# Substitutions in a helical minibinder against CheW

Target, the chemotaxis protein CheW from Burkholderiales: MSSTDIALRGQTELSTTQSPATRQYLSFRLGAEEYGIDILRVQEIRSYEAPTRVAYAPDFMKGVVNLRGAIVPIIDLRLCMGGQAEYDSSTVVIVLNVRSRVMGVVVDSVSDVLELDPASIKPAPEVSSSMDTRFITGISRVGERMLILMDIQGLMSSEQMGLA

Starting design, a 64-residue minibinder: NKKEKEFEKYYKKAKKNFKKYKKILKKIKKLYAEKNNEEYAEKFEDSIKDFEKKFKKYEKKYLQ

Here is the predicted structure of the unmutated complex.
Amino acid sequence: MSSTDIALRGQTELSTTQSPATRQYLSFRLGAEEYGIDILRVQEIRSYEAPTRVAYAPDFMKGVVNLRGAIVPIIDLRLCMGGQAEYDSSTVVIVLNVRSRVMGVVVDSVSDVLELDPASIKPAPEVSSSMDTRFITGISRVGERMLILMDIQGLMSSEQMGLA
Amino acid sequence: NKKEKEFEKYYKKAKKNFKKYKKILKKIKKLYAEKNNEEYAEKFEDSIKDFEKKFKKYEKKYLQ
């Protein structure tokens, strides 16, 4: 019997300790790219309807909607990236909740709910997507898909989005 | 006839999208129910109802 076997077994057991951390992501499309966000940040998903316009707001700030008494700002992420925004039956609003701050983001479509192995998440290259790399936590491959994982907390706190 | 064919195409696309999104939303609702988060599970039930309402509007417009 070897001490190496005991040490490896102990490390393996510690490595396999179950964690309650979320490993599930909502995937969605912005143009030619596919993004993922932590499912626990998603409060609800709604079909797109034109929100109430806010005067002098940037084009990507589509307006506000009333969700059960709460006034929720609606941001079109496609326009934030300098792209074009067409609205059709696939267009959805993902309603995000981070630290009691609620915001809706418009995306081209929702793709799936995916479970990611944390070990499969790699650092993003500095130039890896149309999205500002400050709002990217990493990239992951799931089958044929390459997901760009977003820092939703950073995005929702950004003064560049005009939410303050 | 050409207009009718084009409307049928848009309706079929809307129906396909609705079925896809309903499946995804049910998956998320189940996830939150399994985590004993009934508040969020109920919000995703509301999401399902929102897409059902939207699809019914498409269906009514197409069939009338």

The site centres on two CheW strands, Gln43 to Ser47 and Ser109 to Val113. Around them lie the target's Ile39 and Leu40 in a helix, Val92 in another strand, and Arg68, Ser89 and Ser90 in loops. The binder lays two helices across this surface. All structures and outcomes here are computed predictions, and none has been checked by experiment.

## K43Y

Binder Lys43, in helix 2, rests against target Gln43, with its positive charge close to that of target Arg68. With tyrosine, predicted affinity rises, and this variant becomes the running best. Tyr43 lies across target Gln43, Glu44 and Arg68, probably relieving repulsion while adding a broad packing surface.

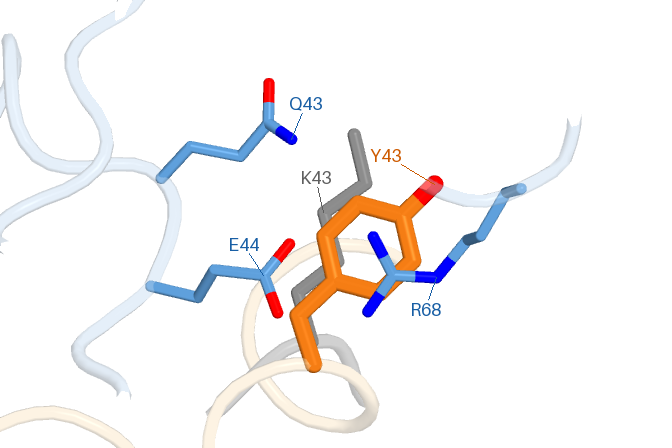
K43Y beside target Gln43, Glu44 and Arg68, with the old side chain gray, the new one orange and target residues blue. These views use one predicted model apiece and draw its polar contacts as dashes; the text follows the consensus of the predictions, so the two can differ.

## N17H, L31A, F51L and K54A

In binder helix 1, Asn17 hydrogen-bonds to target Ser89, and Leu31 meets target Gln24 and Ile39. In helix 2, Phe51 covers target Ile45 to Ser47 and Val92, while Lys54 forms a salt bridge with target Glu49. The predicted loss is large, and the variant cannot be reliably placed on CheW. Smaller side chains may leave gaps, though no single substitution can be blamed.

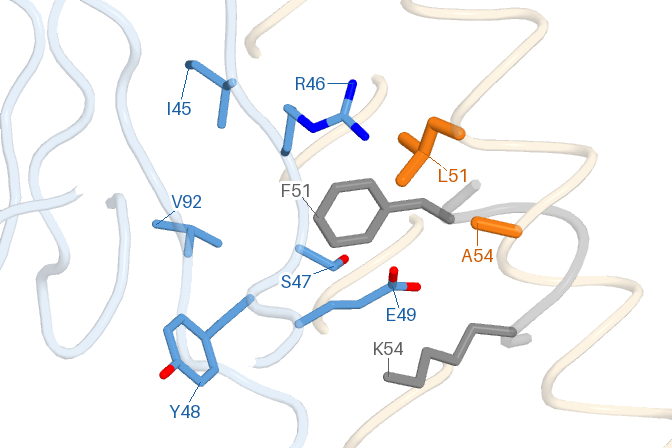
F51L and K54A near target Ile45 to Glu49 and Val92.

## I24F, Y32T, Y40F and D50L

Binder Ile24 touches target Val110, and binder Tyr32 hydrogen-bonds to the backbone of target Ile39, Leu40 and Val42. The binder's Tyr40 bonds to target Asn97, and its Asp50 pairs with target Arg46. Predicted binding is far weaker, with no dependable model of the complex. Lost polar bonds and crowding at position 24 are both possible causes.

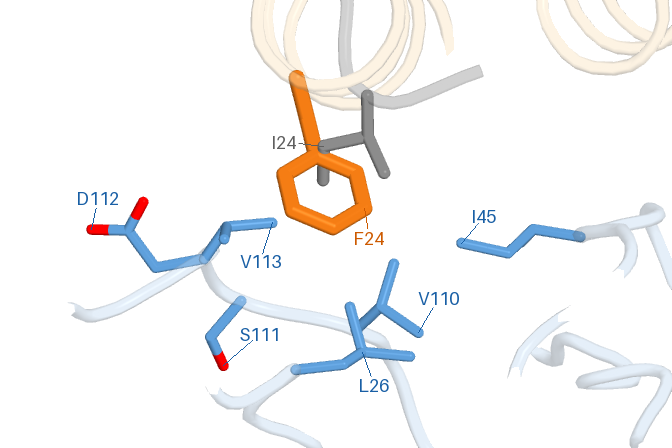
I24F among target Leu26, Ile45 and Val110 to Val113.

## L25V, F44H, S47R and F51Y

The binder's Leu25, Phe44 and Phe51 converge on target Ile45, and binder Ser47 hydrogen-bonds to its backbone. Predicted affinity falls sharply. The binder's placement becomes uncertain, perhaps because a bulky arginine and more polar rings fit poorly around this hydrophobic residue.

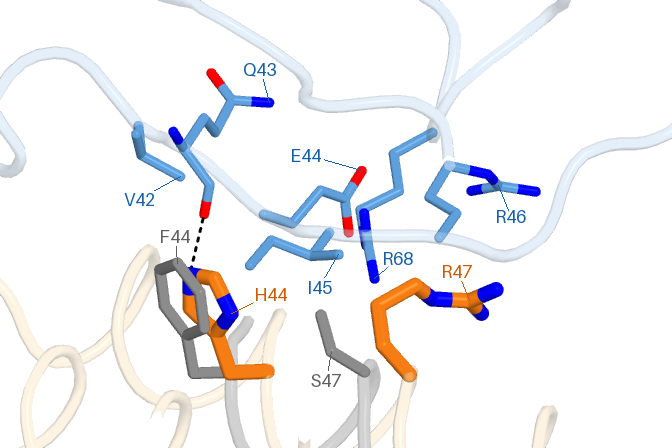
F44H and S47R alongside target Val42 to Arg46 and Arg68.

## N17S, Y21Q, D50H and K54W

Binder Asn17 meets target Ser89 and Ser90, while binder Tyr21 bonds to the backbone of target Ser90 and Val110. The binder's Asp50 and Lys54 pair with target Arg46 and Glu49, respectively. The predicted effect is strongly negative. No trustworthy complex emerges, so blaming the lost ring at 21 or the lost salt bridges remains conjecture.

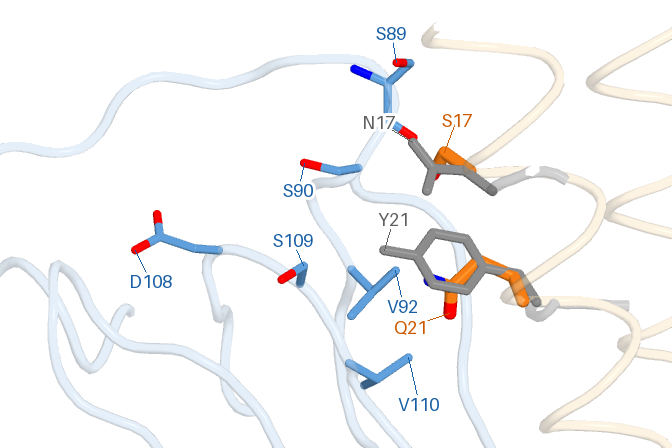
Y21Q and N17S near target Ser89, Ser90, Val92 and Val110.

## K13F

Binder Lys13, in helix 1, forms a salt bridge with target Asp88. Predicted affinity is essentially unchanged by phenylalanine, and the running best keeps lysine. The ring settles against target Ser90, which may offset the lost charge pair.

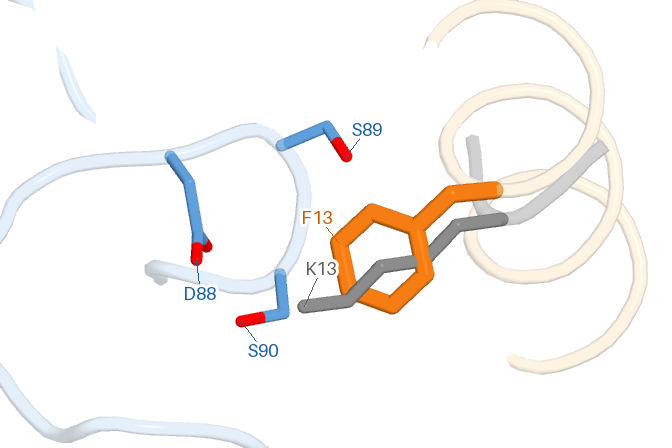
K13F beside target Asp88, Ser89 and Ser90.

## Y43E

Binder Tyr43 spans target Gln43, Glu44 and Arg68. Glutamate here brings a large predicted loss. It forms a salt bridge with target Arg68 but sits near the negative target Glu44, and binder Asp46 loses its own bridge to that arginine. The substitution seems to trade one charge pair for another while adding repulsion and giving up the ring.

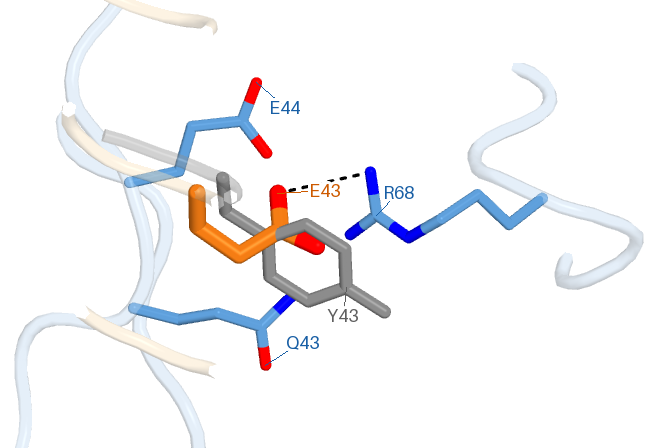
Y43E with target Gln43, Glu44 and Arg68.

## N17Q, I24N, I28Q and F44M

Binder Asn17 bonds to target Ser89. The binder's Ile24 touches target Val110, its Ile28 meets target Ile39 and Val113, and its Phe44 lies along target Val42 to Ile45. Predicted affinity is much lower, and the bound arrangement is unresolved. Replacing the isoleucines with amides plausibly spoils the hydrophobic face of helix 1.

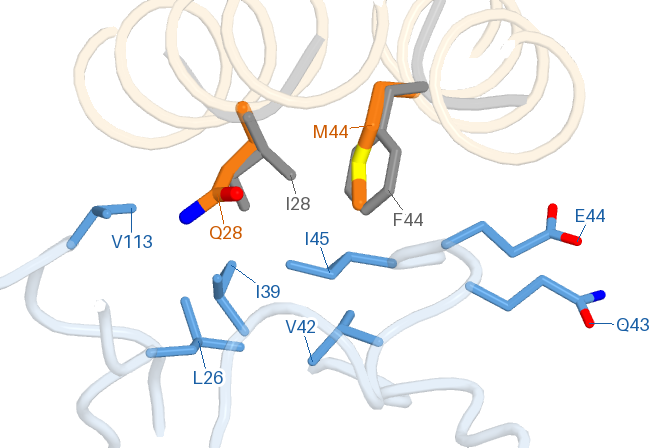
F44M and I28Q, overlaid on the earlier design's pose, near target Ile39, Val42 to Ile45 and Val113.

## I24S, L31D, Y40W and F44I

In binder helix 1, Ile24 contacts target Val110, and Leu31 contacts target Gln24 and Ile39. In helix 2, Tyr40 bonds to target Asn97, and Phe44 covers target Val42 to Ile45. Predicted binding is much weaker, without a reliable placement on CheW. Serine and aspartate facing hydrophobic target residues may contribute.

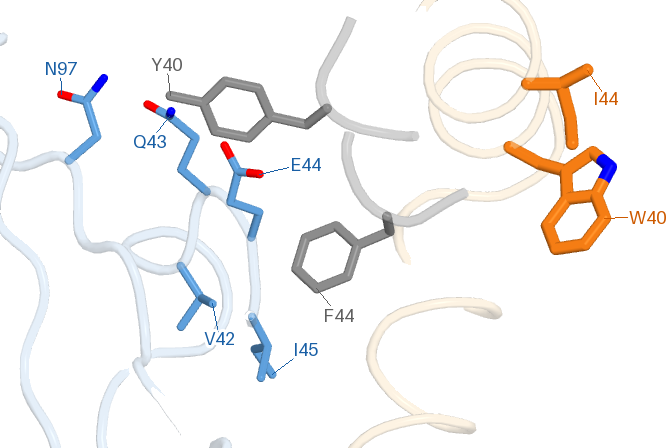
Y40W and F44I, overlaid on the earlier design's pose, beside target Val42 to Ile45 and Asn97.

## Y43M

Methionine replaces the binder tyrosine that covers target Gln43, Glu44 and Arg68. Predicted affinity falls steeply. Met43 still reaches target Gln43 and Arg68 but misses Glu44. A neutral side chain alone therefore seems insufficient, and the ring's breadth may matter, although this small contact change hardly explains so large a drop.

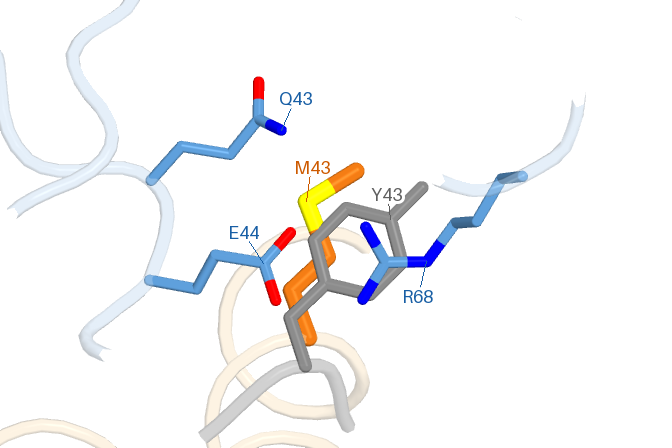
Y43M against target Gln43, Glu44 and Arg68.

## Y21S

Binder Tyr21, in helix 1, nestles among target Ser90, Val92 and Val110, bonding to the backbone of Ser90 and Val110. With serine, the predicted effect is negative. Ser21 only grazes target Val110. Elsewhere, binder Ile24 gains contact with target Ser111, and binder Lys54 loses its bond to the target Tyr48 backbone. Serine is probably too short to fill the site.

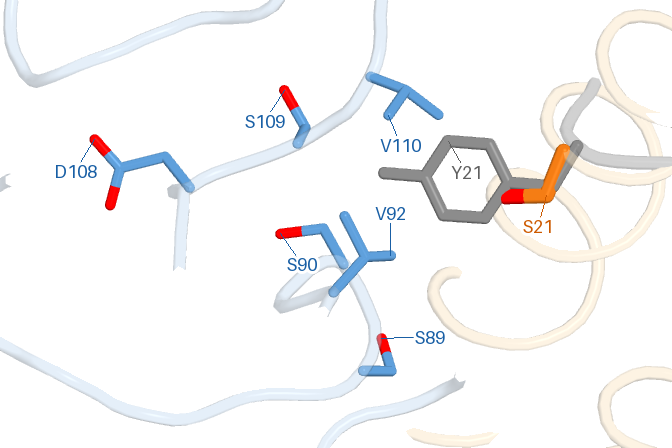
Y21S near target Ser90, Val92 and Val110.

## Y21W

The same binder tyrosine, bridging target Ser90 and Val110, becomes tryptophan. Predicted affinity is far lower than for the running best. Trp21 touches target Ser90 and Val92 and bonds to the Val110 backbone, but the bond to Ser90 is gone. Binder Asn17 and Lys20 also lose their bonds to target Ser89 and Val110, suggesting that the larger ring disturbs its neighbours.

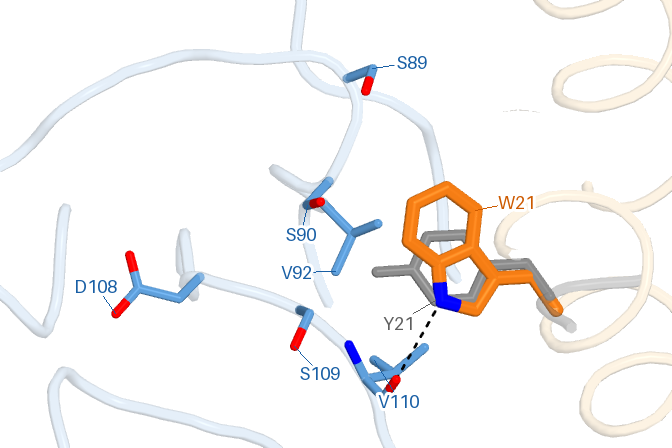
Y21W among target Ser89, Ser90, Val92 and Val110.

## I24V, L25S, F44L and L63N

The binder's Ile24 touches target Val110, its Leu25 touches target Ile45, and its Phe44 covers target Val42 to Ile45. Binder Leu63, in helix 2, has no lasting contact with CheW. Together the substitutions give a predicted gain and join K43Y in the running best.

Val24 meets target Val110 and Asp112, Ser25 just brushes target Ile45, and Leu44 contacts target Glu44. Asn63 stays out of the interface. Binder Tyr21 now lies against target Ile45 and bonds to its backbone, and binder Tyr32 gains packing against target Val42. Meanwhile, binder Lys13, Asn17 and Lys20 lose their polar links to target Asp88, Ser89 and Val110. The smaller side chains may make room for Tyr21 to reach the strand, but their individual contributions are not separated.

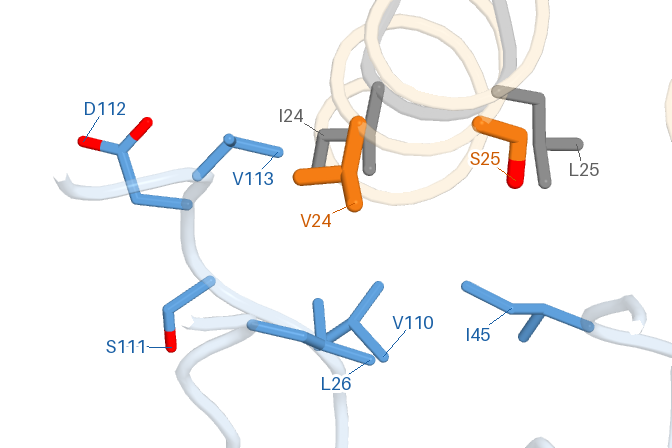
I24V and L25S near target Leu26, Ile45 and Val110 to Val113.

## K13F on the updated design

Binder Lys13 now makes no persistent contact with CheW. This time phenylalanine makes predicted binding weaker, so lysine stays. The ring only skims target Ser90. Binder Phe51 loses contact with that serine, while binder Tyr21 regains target Val110. Given the earlier neutral result, the effect probably depends on how the surrounding interface sits.

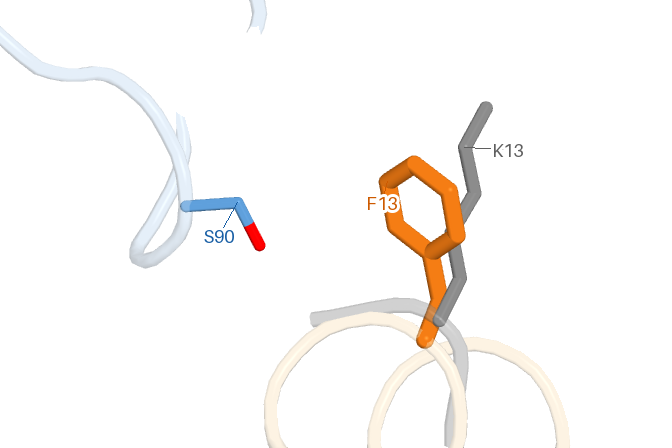
K13F next to target Ser90.

## I28L, L31G, Y43N and K54R

Binder Ile28 and Leu31 both touch target Ile39. The binder's Tyr43 covers target Gln43, Glu44 and Arg68, and its Lys54 engages target Ser47 and Glu49. Predicted affinity falls, and the variant is set aside.

Leu28 reaches target Ile39 and Ile45, and Arg54 keeps the salt bridge to target Glu49. However, Gly31 loses touch with CheW, and Asn43 retains only target Arg68, with a hydrogen bond. Binder Tyr32 and Lys35 also shed contacts around target Ile39 to Val42. A helix loosened by glycine and the missing ring at 43 could each contribute.

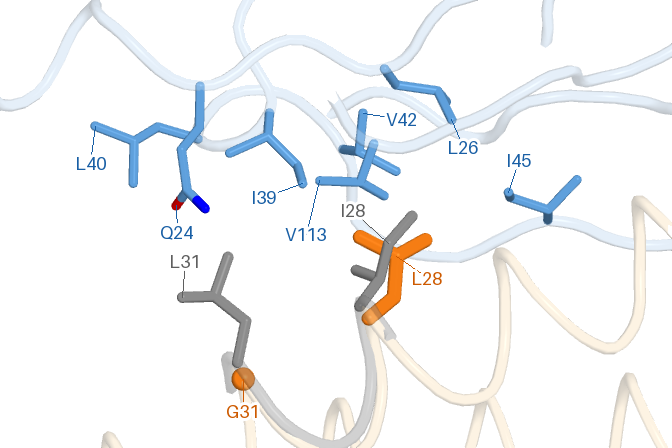
I28L and L31G near target Gln24, Ile39, Leu40 and Ile45.

## D50H

Binder Asp50, in helix 2, now makes only glancing contact with target Ser47. Histidine produces a large predicted loss. His50 hydrogen-bonds to target Glu49, binder Ile28 gains contact with target Val113, and binder Phe51 loses target Ser90. These contacts do not explain the size of the effect.

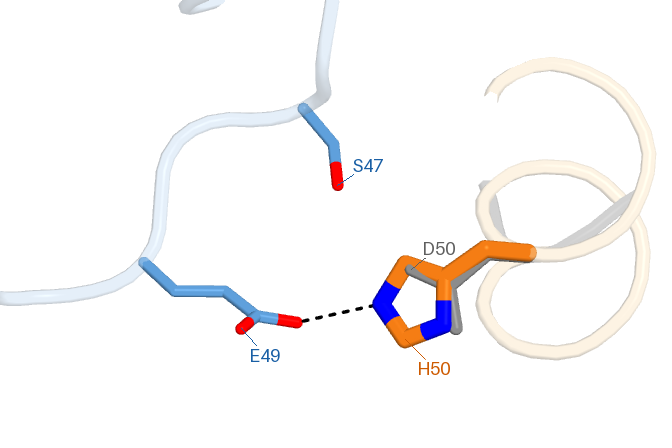
D50H beside target Ser47 and Glu49.

## The design carrying I24V, L25S, K43Y, F44L and L63N

The overall best design, with higher predicted affinity than the start: NKKEKEFEKYYKKAKKNFKKYKKVSKKIKKLYAEKNNEEYAEYLEDSIKDFEKKFKKYEKKYNQ

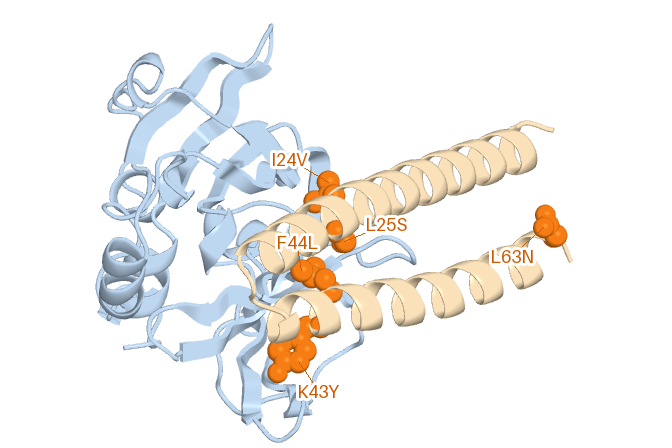
The whole final complex, with CheW pale blue, the binder pale orange and side chains that differ from the start as orange spheres.

## What CheW wants from a binder

The predictions favor tyrosine at binder positions 43 and 21, where single substitutions give the clearest evidence. At 43, the ring covers target Gln43, Glu44 and Arg68, and it fares better than lysine, glutamate or methionine. At 21, tyrosine outperforms both serine and tryptophan in the earlier arrangement, and in the final design it bonds to the backbone of target Ile45.

The rest of the modelled interface is less directly tested. Aliphatic side chains at binder positions 24, 28 and 31 cover target Val110 and Ile39, and binder Phe51 covers target Ser47, Ser90 and Val92. The binder's Tyr32 bonds to the backbone of target Ile39 and Val42, and its Tyr40 to target Asn97. Binder Lys27 and Lys54 complement target Asp112 and Glu49. Smaller side chains at binder positions 24, 25 and 44 are favored as the combination of valine, serine and leucine, tested together with L63N.

The predictions also favor keeping binder Asp50 over histidine and, in the final design, Lys13 over phenylalanine, although both existing residues have little contact there. They disfavor the combinations that put polar residues at binder positions 24 and 28 or remove Leu31. A new salt bridge or hydrogen bond is not enough for a predicted gain, particularly when it costs aromatic packing.